Client: What is the target, and where does the binder sit?

Consultant: It is an ECF-subfamily RNA polymerase sigma-70 factor from Cytophagales. The site is mostly helical, with hydrophobic side chains among arginines and lysines. All structures and outcomes here are computed, not measured.

Client: These are the sequences.

Target: MLDNQVNLLVKRIINKEKEAFEIVFNEYYKALCNYAFRFLDEYEEAEEIVQDVFVKFWEKCDTIAEDSSLKSYLYRSVHNTCLNHIKHLKVRDSYRQHIIDQMEHAEEANYEGDEGKNIQAEIYKAIDELPPQCKKIFKLSRFEGLKYQEIADHMGLSIKTIEVQMGKALRVLRESLKEFKR

Starting binder, our first lead: SKERERKEADILIYLLVPPENMPRILKKLEKSDDEIYQEILEIFRKIRKGEVNLFEVLDSLSDEKIDIIVKLQ

A model of the two together, with the target as the first chain:
């Protein structure tokens, strides 16, 4: 969408024109959800965050400067909402702390270059599609930070079984990410 | 962009090896005469230097290398 077309939509949205808001929503919704999903475990969480951002945007649109980048405003809003969400999750792990660190130190990215693709979303999708035991073992290791022996003790399995399942998980992730990159 | 590709490779290496395990695993790889261990070591060193991107890492990770990485954890 061209910048001058976006500026005209902002003026119409400030005047509470529902059609203009719907155009912006349809234009950005999927891309914003894919961006949010880079940091979240489930796509439904991403959708909820993006929906909340749009509700607040509609409520506060009359306070937005007309010369502001609408795209940058929406991405910053989603970014900040995701970051706050992750910081307040009940479960803490080293992977989530890594995501928090990345989000806090992120430079403004070219959001348009991804065309809705992102590696974190593909990783979470691939993890979610793992067979149940494989998925549980991988999540305990990478999200809960358990050592292999601790996982084995927790699940009543041999450490060799944990190693086999982790190898399977990593091979599935490798192939899924290869297809994503083509 | 180059920065995006580097960030993607960093995320992949975290999934392969938790950061707290990396120093120990690198030492084990460095001590080995095994050709495959040395290939893994080179992959990790290139990622840390920013000399590879995600596709190059994925293309170089054979099943055997994955199994070794898991075993070293």
């Amino acid at each position: 969408m061209l910048d001058n077309q976006v500026n005209l939509l902002v003026k119409r949205i400030i005047n509470k024109e529902k059609e203009a808001f719907e155009i912006v929503f349809n234009e950005y919704y999927k891309a914003l959800c894919n961006y949010a999903f880079r940091f979240l475990d489930e796509y439904e969480e991403a959708e909820e965050i993006v929906q909340d951002v749009f509700v607040k945007f509609w409520e506060k649109c009359d306070t937005i400067a007309e010369d502001s980048s609408l795209k940058s405003y929406l991405y910053r809003s989603v970014h900040n909402t995701c970051l706050n969400h992750i910081k307040h999750l009940k479960v803490r792990d080293s992977y989530r702390q890594h995501i928090i660190d990345q989000m806090e130190h992120a430079e403004e990215a070219n959001y348009e270059g991804d065309e809705g693709k992102n590696i974190q979303a593909e990783i979470y999708k691939a993890i979610d599609e793992l067979p149940p035991q494989c998925k549980k073992i991988f999540k305990l290791s990478r999200f809960e930070g358990l050592k292999y022996q601790e996982i084995a003790d927790h699940m009543g399995l041999s450490i060799k079984t944990i190693e086999v399942q982790m190898g399977k998980a990593l091979r599935v992730l490798r192939e899924s990410l290869k297809e994503f990159k083509r | 962009s180059k920065e995006r590709e580097r960030k993607e490779a960093d995320i992949l290496i975290y999934l392969l090896v938790p950061p707290e395990n990396m120093p120990r695993i690198l030492k084990k790889l460095e001590k080995s005469d095994d050709e495959i261990y040395q290939e893994i070591l080179e992959i990790f060193r290139k990622i840390r230097k920013g000399e590879v991107n995600l596709f190059e890492v994925l293309d170089s990770l054979s099943d055997e290398k994955i199994d070794i990485i898991v075993k070293l954890q």

What does the binder mutant Ile66Gln/Asp67Trp/Val70Ile do?

Consultant: It ranks far worse. In helix 5, Ile66 packs on target Gly167, Leu170, Arg171 and Arg174; glutamine adds hydrogen bonds but is less hydrophobic. Trp67 trades a salt bridge with target Arg171 for packing on Glu163 and Val164, while Ile70 also reaches target Leu170. The new contacts apparently fail to repay those lost.

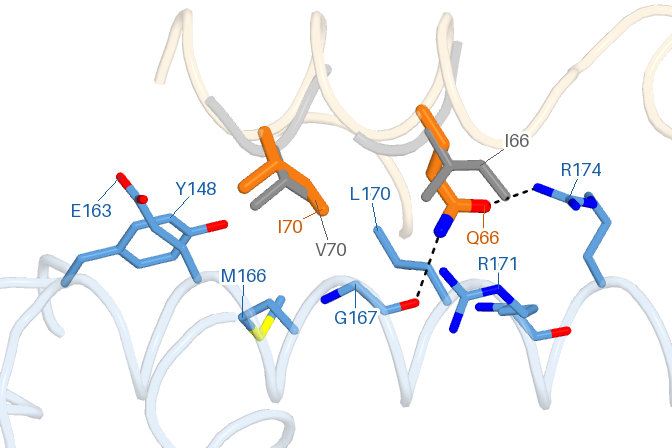
Val70Ile and Ile66Gln near target Tyr148, Leu170 and Arg174, with old side chains gray, new ones orange and target residues blue. Only one of the repeated predictions is pictured each time, with dashes for its possible hydrogen bonds; only those that persist from model to model count as bonds in the text.

Client: And Leu15Tyr/Pro18Gly/Lys31Glu?

Consultant: Predicted affinity is higher, so this becomes the current lead. In helix 1, Tyr15 keeps leucine's packing on target Ile123 and Phe138 and its backbone hydrogen bond to Arg142. It adds packing on target Phe143 and a hydrogen bond to Gln120. Loop residue Gly18 gives up packing on target Arg142, and position 31 in helix 2 stays clear of the interface. The broader ring plausibly helps, though three edits share the result.

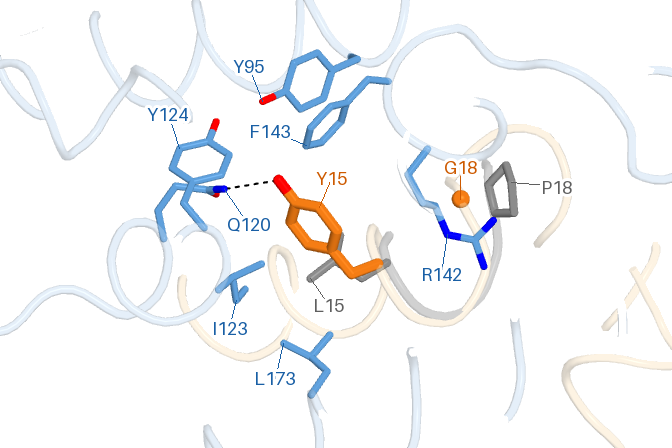
Leu15Tyr and Pro18Gly with target Gln120, Ile123, Arg142 and Phe143.

Client: What about Leu12Ala/Val17Pro/Leu61Asn?

Consultant: It is far less likely to bind, by the model, which cannot place it reliably. Leu12 in helix 1 and loop residue Val17 only graze the target, while loop residue Leu61 hydrogen-bonds to target Arg174 through its backbone. These contacts explain little; the binder's own fold may suffer.

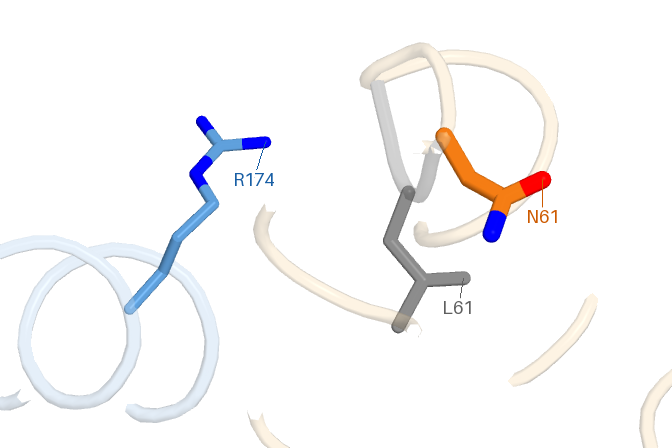
Leu61Asn beside target Arg174.

Client: How does Glu8Leu/Tyr15His/Leu58Val fare?

Consultant: It ranks far worse, with no dependable pose. Leucine cannot reproduce the salt bridge from Glu8 in helix 1 to target Lys181. Histidine is smaller than Tyr15, and valine is shorter than Leu58, which packs from helix 4 on target Arg174, Leu177 and Lys178. Any could matter.

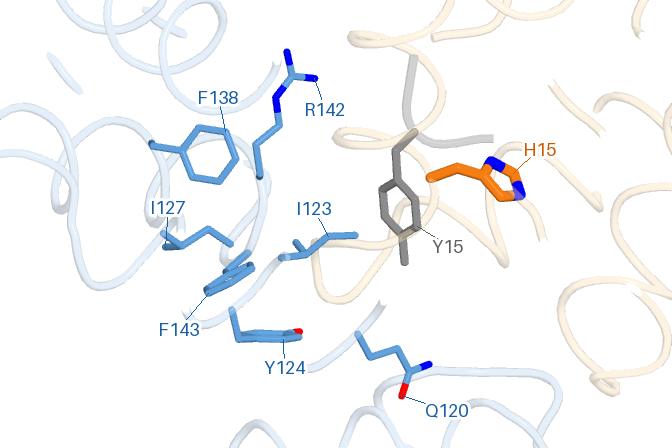
Tyr15His with target Ile123, Phe138 and Phe143.

Client: And Glu20His/Leu58Glu/Gln73Asp?

Consultant: It is predicted to weaken binding greatly, and the binder shifts. In helix 2, His20 loses glutamate's salt bridge to target Arg92. Glu58 loses packing on target Arg174 and puts a charge against Leu177, which is probably costly. Terminal Asp73 swaps hydrogen bonds to target Arg142 and Tyr148 for a salt bridge with Arg142.

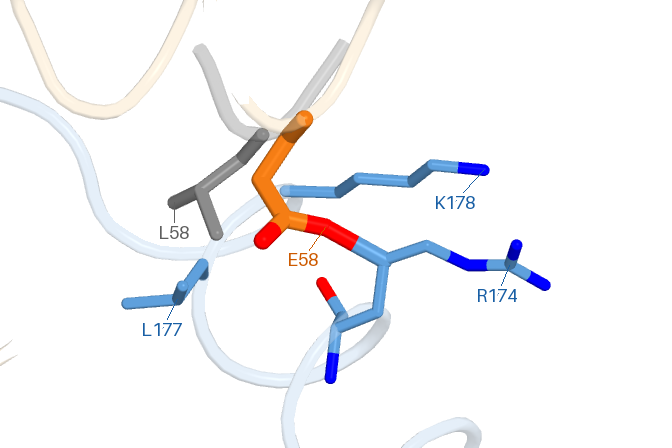
Leu58Glu with target Arg174, Leu177 and Lys178.

Client: What happens with Glu20Pro/Phe55Met/Leu58Phe?

Consultant: Predicted affinity is lower. Phe58 keeps leucine's partners, and Met55 in helix 4 gains packing on target Lys181 and Arg182. However, Pro20 loses the links to target Arg92 and Ser94, and binder Leu54 leaves target Ile119. Those losses may outweigh the gain.

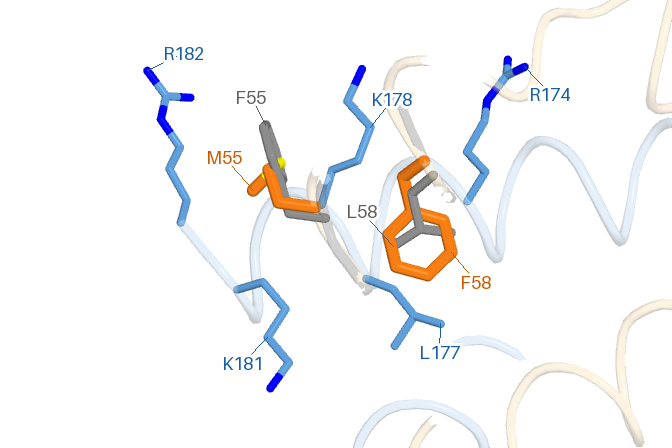
Leu58Phe and Phe55Met with target Leu177, Lys181 and Arg182.

Client: And Tyr14Ile/Leu16Gln/Gln73Phe?

Consultant: By the model, it is much less likely to bind, and its placement is uncertain. In helix 1, Ile14 lacks the hydroxyl and ring that Tyr14 offers target Arg92, Tyr95 and His98. Gln16 makes a residue that packs on target Leu170 polar, and Phe73 cannot form glutamine's side-chain hydrogen bonds.

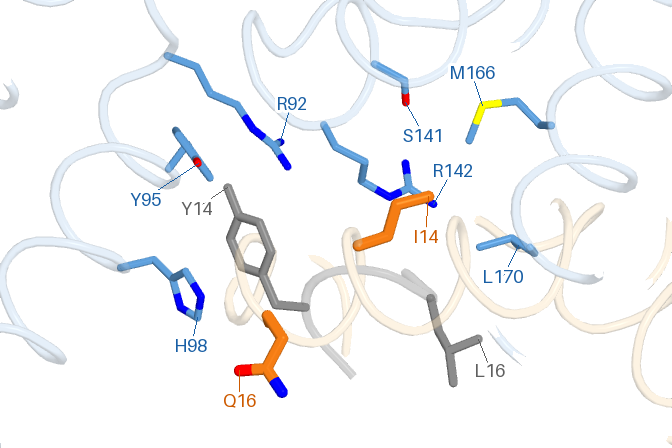
Tyr14Ile and Leu16Gln laid onto the earlier design's pose, near target Tyr95, Arg142 and Leu170.

Client: What of Asp10Glu/Ile13Leu/Tyr14Asn?

Consultant: It is predicted to strengthen binding and becomes the current lead. Helix 1 positions 10 and 13 have no lasting target contact before or after. Asn14 sheds tyrosine's contacts and only brushes target Arg142. Elsewhere, binder Glu20 loses its salt bridge, while Asp63 gains one with target Arg171. The contacts do not clearly explain the gain, but Tyr14 is evidently dispensable here.

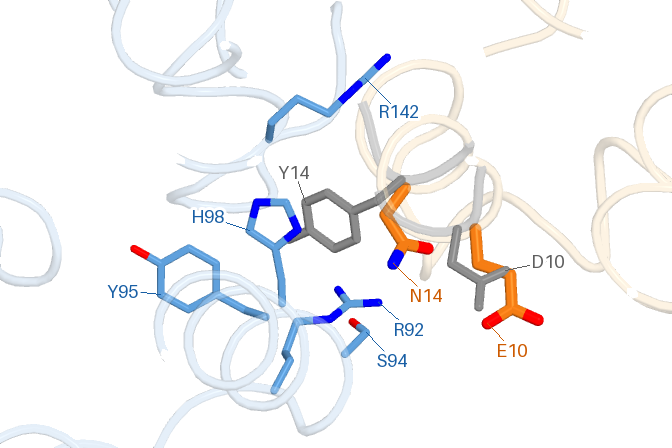
Tyr14Asn and Asp10Glu with target Arg92, Tyr95 and Arg142.

Client: How about Leu12Phe/Phe55Ala/Leu58His?

Consultant: It ranks about the same, so the lead stays. Phe12 extends leucine's packing from target Leu173 to Arg174 and Leu177. Ala55 picks up target Lys181, and His58 keeps leucine's partners. Binder Glu8 loses its salt bridge, so gains and losses may cancel.

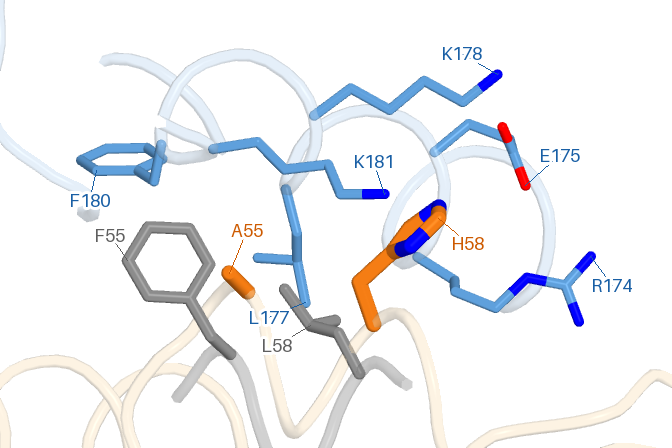
Leu58His and Phe55Ala with target Arg174, Leu177 and Lys181.

Client: And Tyr15His/Pro19Asn/Asp67Tyr?

Consultant: It is predicted to destabilize the complex greatly. His15 keeps target Ile123 and the backbone bond but loses Phe138 and Phe143. Binder positions 67 and 63 both lose their salt bridges to target Arg171. Position 19 in helix 2 stays off the target. Both aromatic packing and charge pairing probably count.

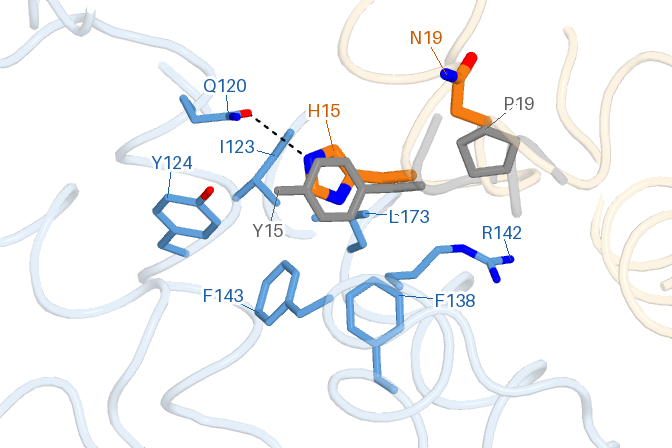
Tyr15His and Pro19Asn with target Ile123, Phe138 and Phe143.

Client: What does Glu8Leu/Leu12Ser/Glu20Thr do?

Consultant: Predicted affinity is much lower. Leu8 still packs on target Ile119 but cannot pair with Lys181. Small, polar Ser12 leaves target Leu173, and Thr20 loses only a faint contact. Since an earlier mutant loses that salt bridge without ranking worse, lost packing at position 12 may contribute.

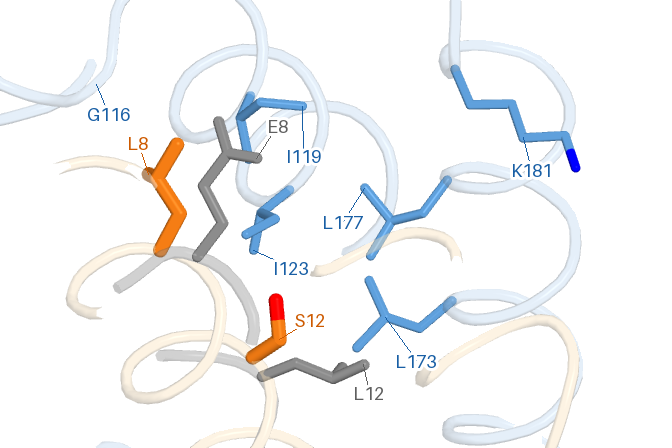
Glu8Leu and Leu12Ser with target Ile119, Leu173 and Lys181.

Client: And Ile11Leu/Glu20Lys/Ser62Leu?

Consultant: Predicted affinity is essentially unchanged, and the lead stays. In helix 1, Leu11 keeps target Ile119 and Gln120 and adds Ile123. Position 20 and loop position 62 are marginal to the interface, which may be why even a charge reversal is tolerated.

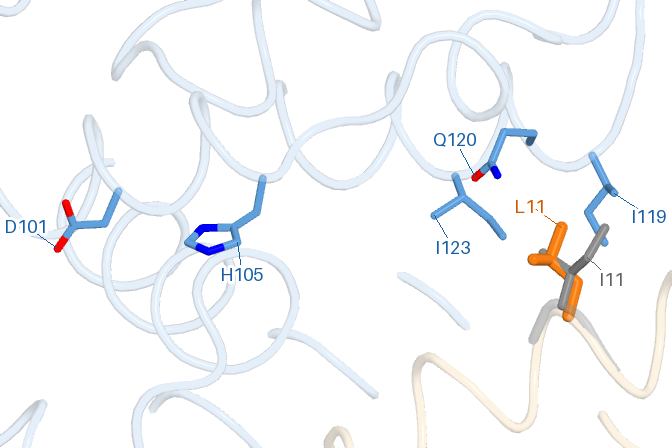
Ile11Leu with target Ile119, Gln120 and Ile123.

Client: What about Arg4Leu/Tyr15Glu/Leu16Arg?

Consultant: It ranks far worse, with no trustworthy pose. Arg4 in helix 1 has no persistent contact to lose. The other edits put charges where the lead meets target Ile123, Phe138, Phe143 and Leu170. Burying charge against such hydrophobic residues is a likely penalty.

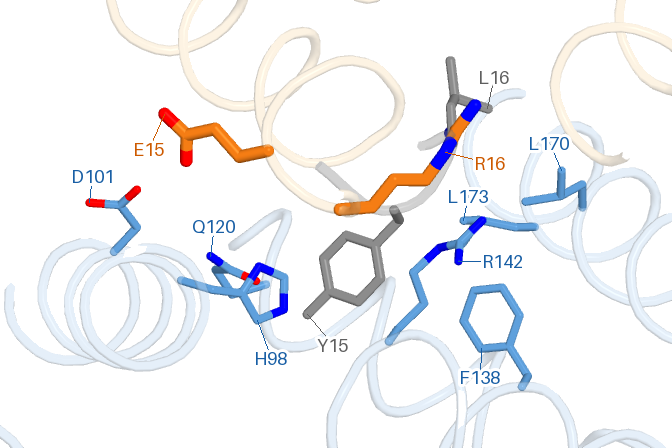
Tyr15Glu and Leu16Arg laid onto the earlier design's pose, near target Phe138, Arg142 and Leu170.

Client: And Leu12Val/Leu16Met/Phe55Tyr?

Consultant: It is about as likely to bind, by the model, so nothing is carried forward. Val12 packs on target Leu177 instead of Leu173. Met16 preserves the packing on target Leu170 and the backbone bond to Arg142, while Tyr55 stays off the target. Keeping positions 12 and 16 hydrophobic seems to suffice.

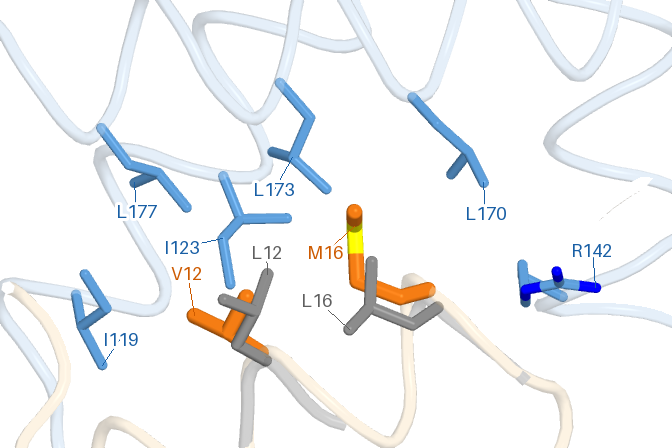
Leu16Met and Leu12Val with target Leu170, Leu173 and Leu177.

Client: How does Glu20Thr/Leu61Glu/Val70Met fare?

Consultant: It is far less likely to bind, by the model, and finds no reliable placement. Glu20 has little contact to lose. Longer Met70 may crowd valine's spot against target Tyr148, Glu163 and Met166. As in the earlier mutant at position 61, a polar residue replaces leucine, perhaps unsettling the loop that bonds to target Arg174.

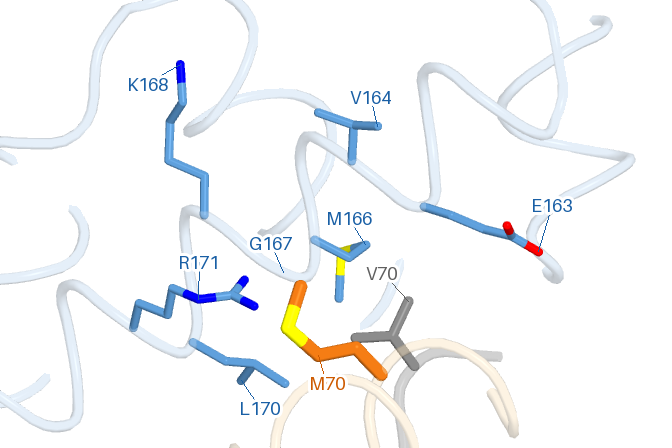
Val70Met laid onto the earlier design's pose, near target Glu163 and Met166.

Client: And Tyr15Leu/Leu26Met/Phe55Trp?

Consultant: It is predicted to weaken binding. Leu15 keeps target Ile123 and Phe138 but loses Phe143, and binder Gln73 loses its hydrogen bond to target Arg142. Trp55 gains packing on target Lys178 and Lys181, while position 26 in helix 2 stays off the interface. This supports tyrosine at 15 without isolating it.

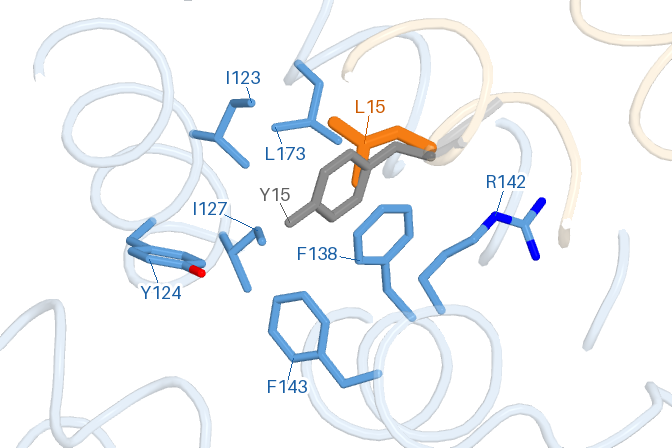
Tyr15Leu with target Ile123, Phe138 and Phe143.

Client: Which design is best overall?

Consultant: The one carrying Leu15Tyr/Pro18Gly/Lys31Glu and Asp10Glu/Ile13Leu/Tyr14Asn. It ranks better than the start, and its predicted interface is confident.

Final sequence: SKERERKEAEILLNYLVGPENMPRILKKLEESDDEIYQEILEIFRKIRKGEVNLFEVLDSLSDEKIDIIVKLQ

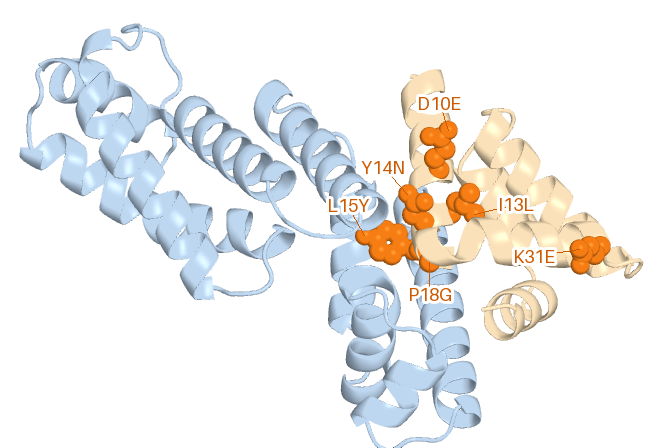
The final complex, with the target pale blue, the binder pale orange and side chains that differ from the start as orange spheres.

Client: What does this target want from a binder?

Consultant: The edits come in groups, so single-position advice is inferred. In helix 1, the predictions favor tyrosine at 15 against target Ile123, Phe138 and Phe143, with hydrophobic residues at 11, 12 and 16. The backbone at 15 and 16 holds target Arg142. In helix 4, Leu54 packs on target Ile119, and leucine, or possibly histidine, at 58 covers Leu177. Leu61, Ile66, Val70 and Gln73 complete the favored surface.

Around that packing, the predictions favor acidic binder residues: Asp63 and Asp67 for target Arg171 and, less strictly, Glu8 for Lys181. They disfavor histidine at 15, charge at 15, 16 or 58, polar replacements at 16, 61 or 66, and alanine or serine at 12.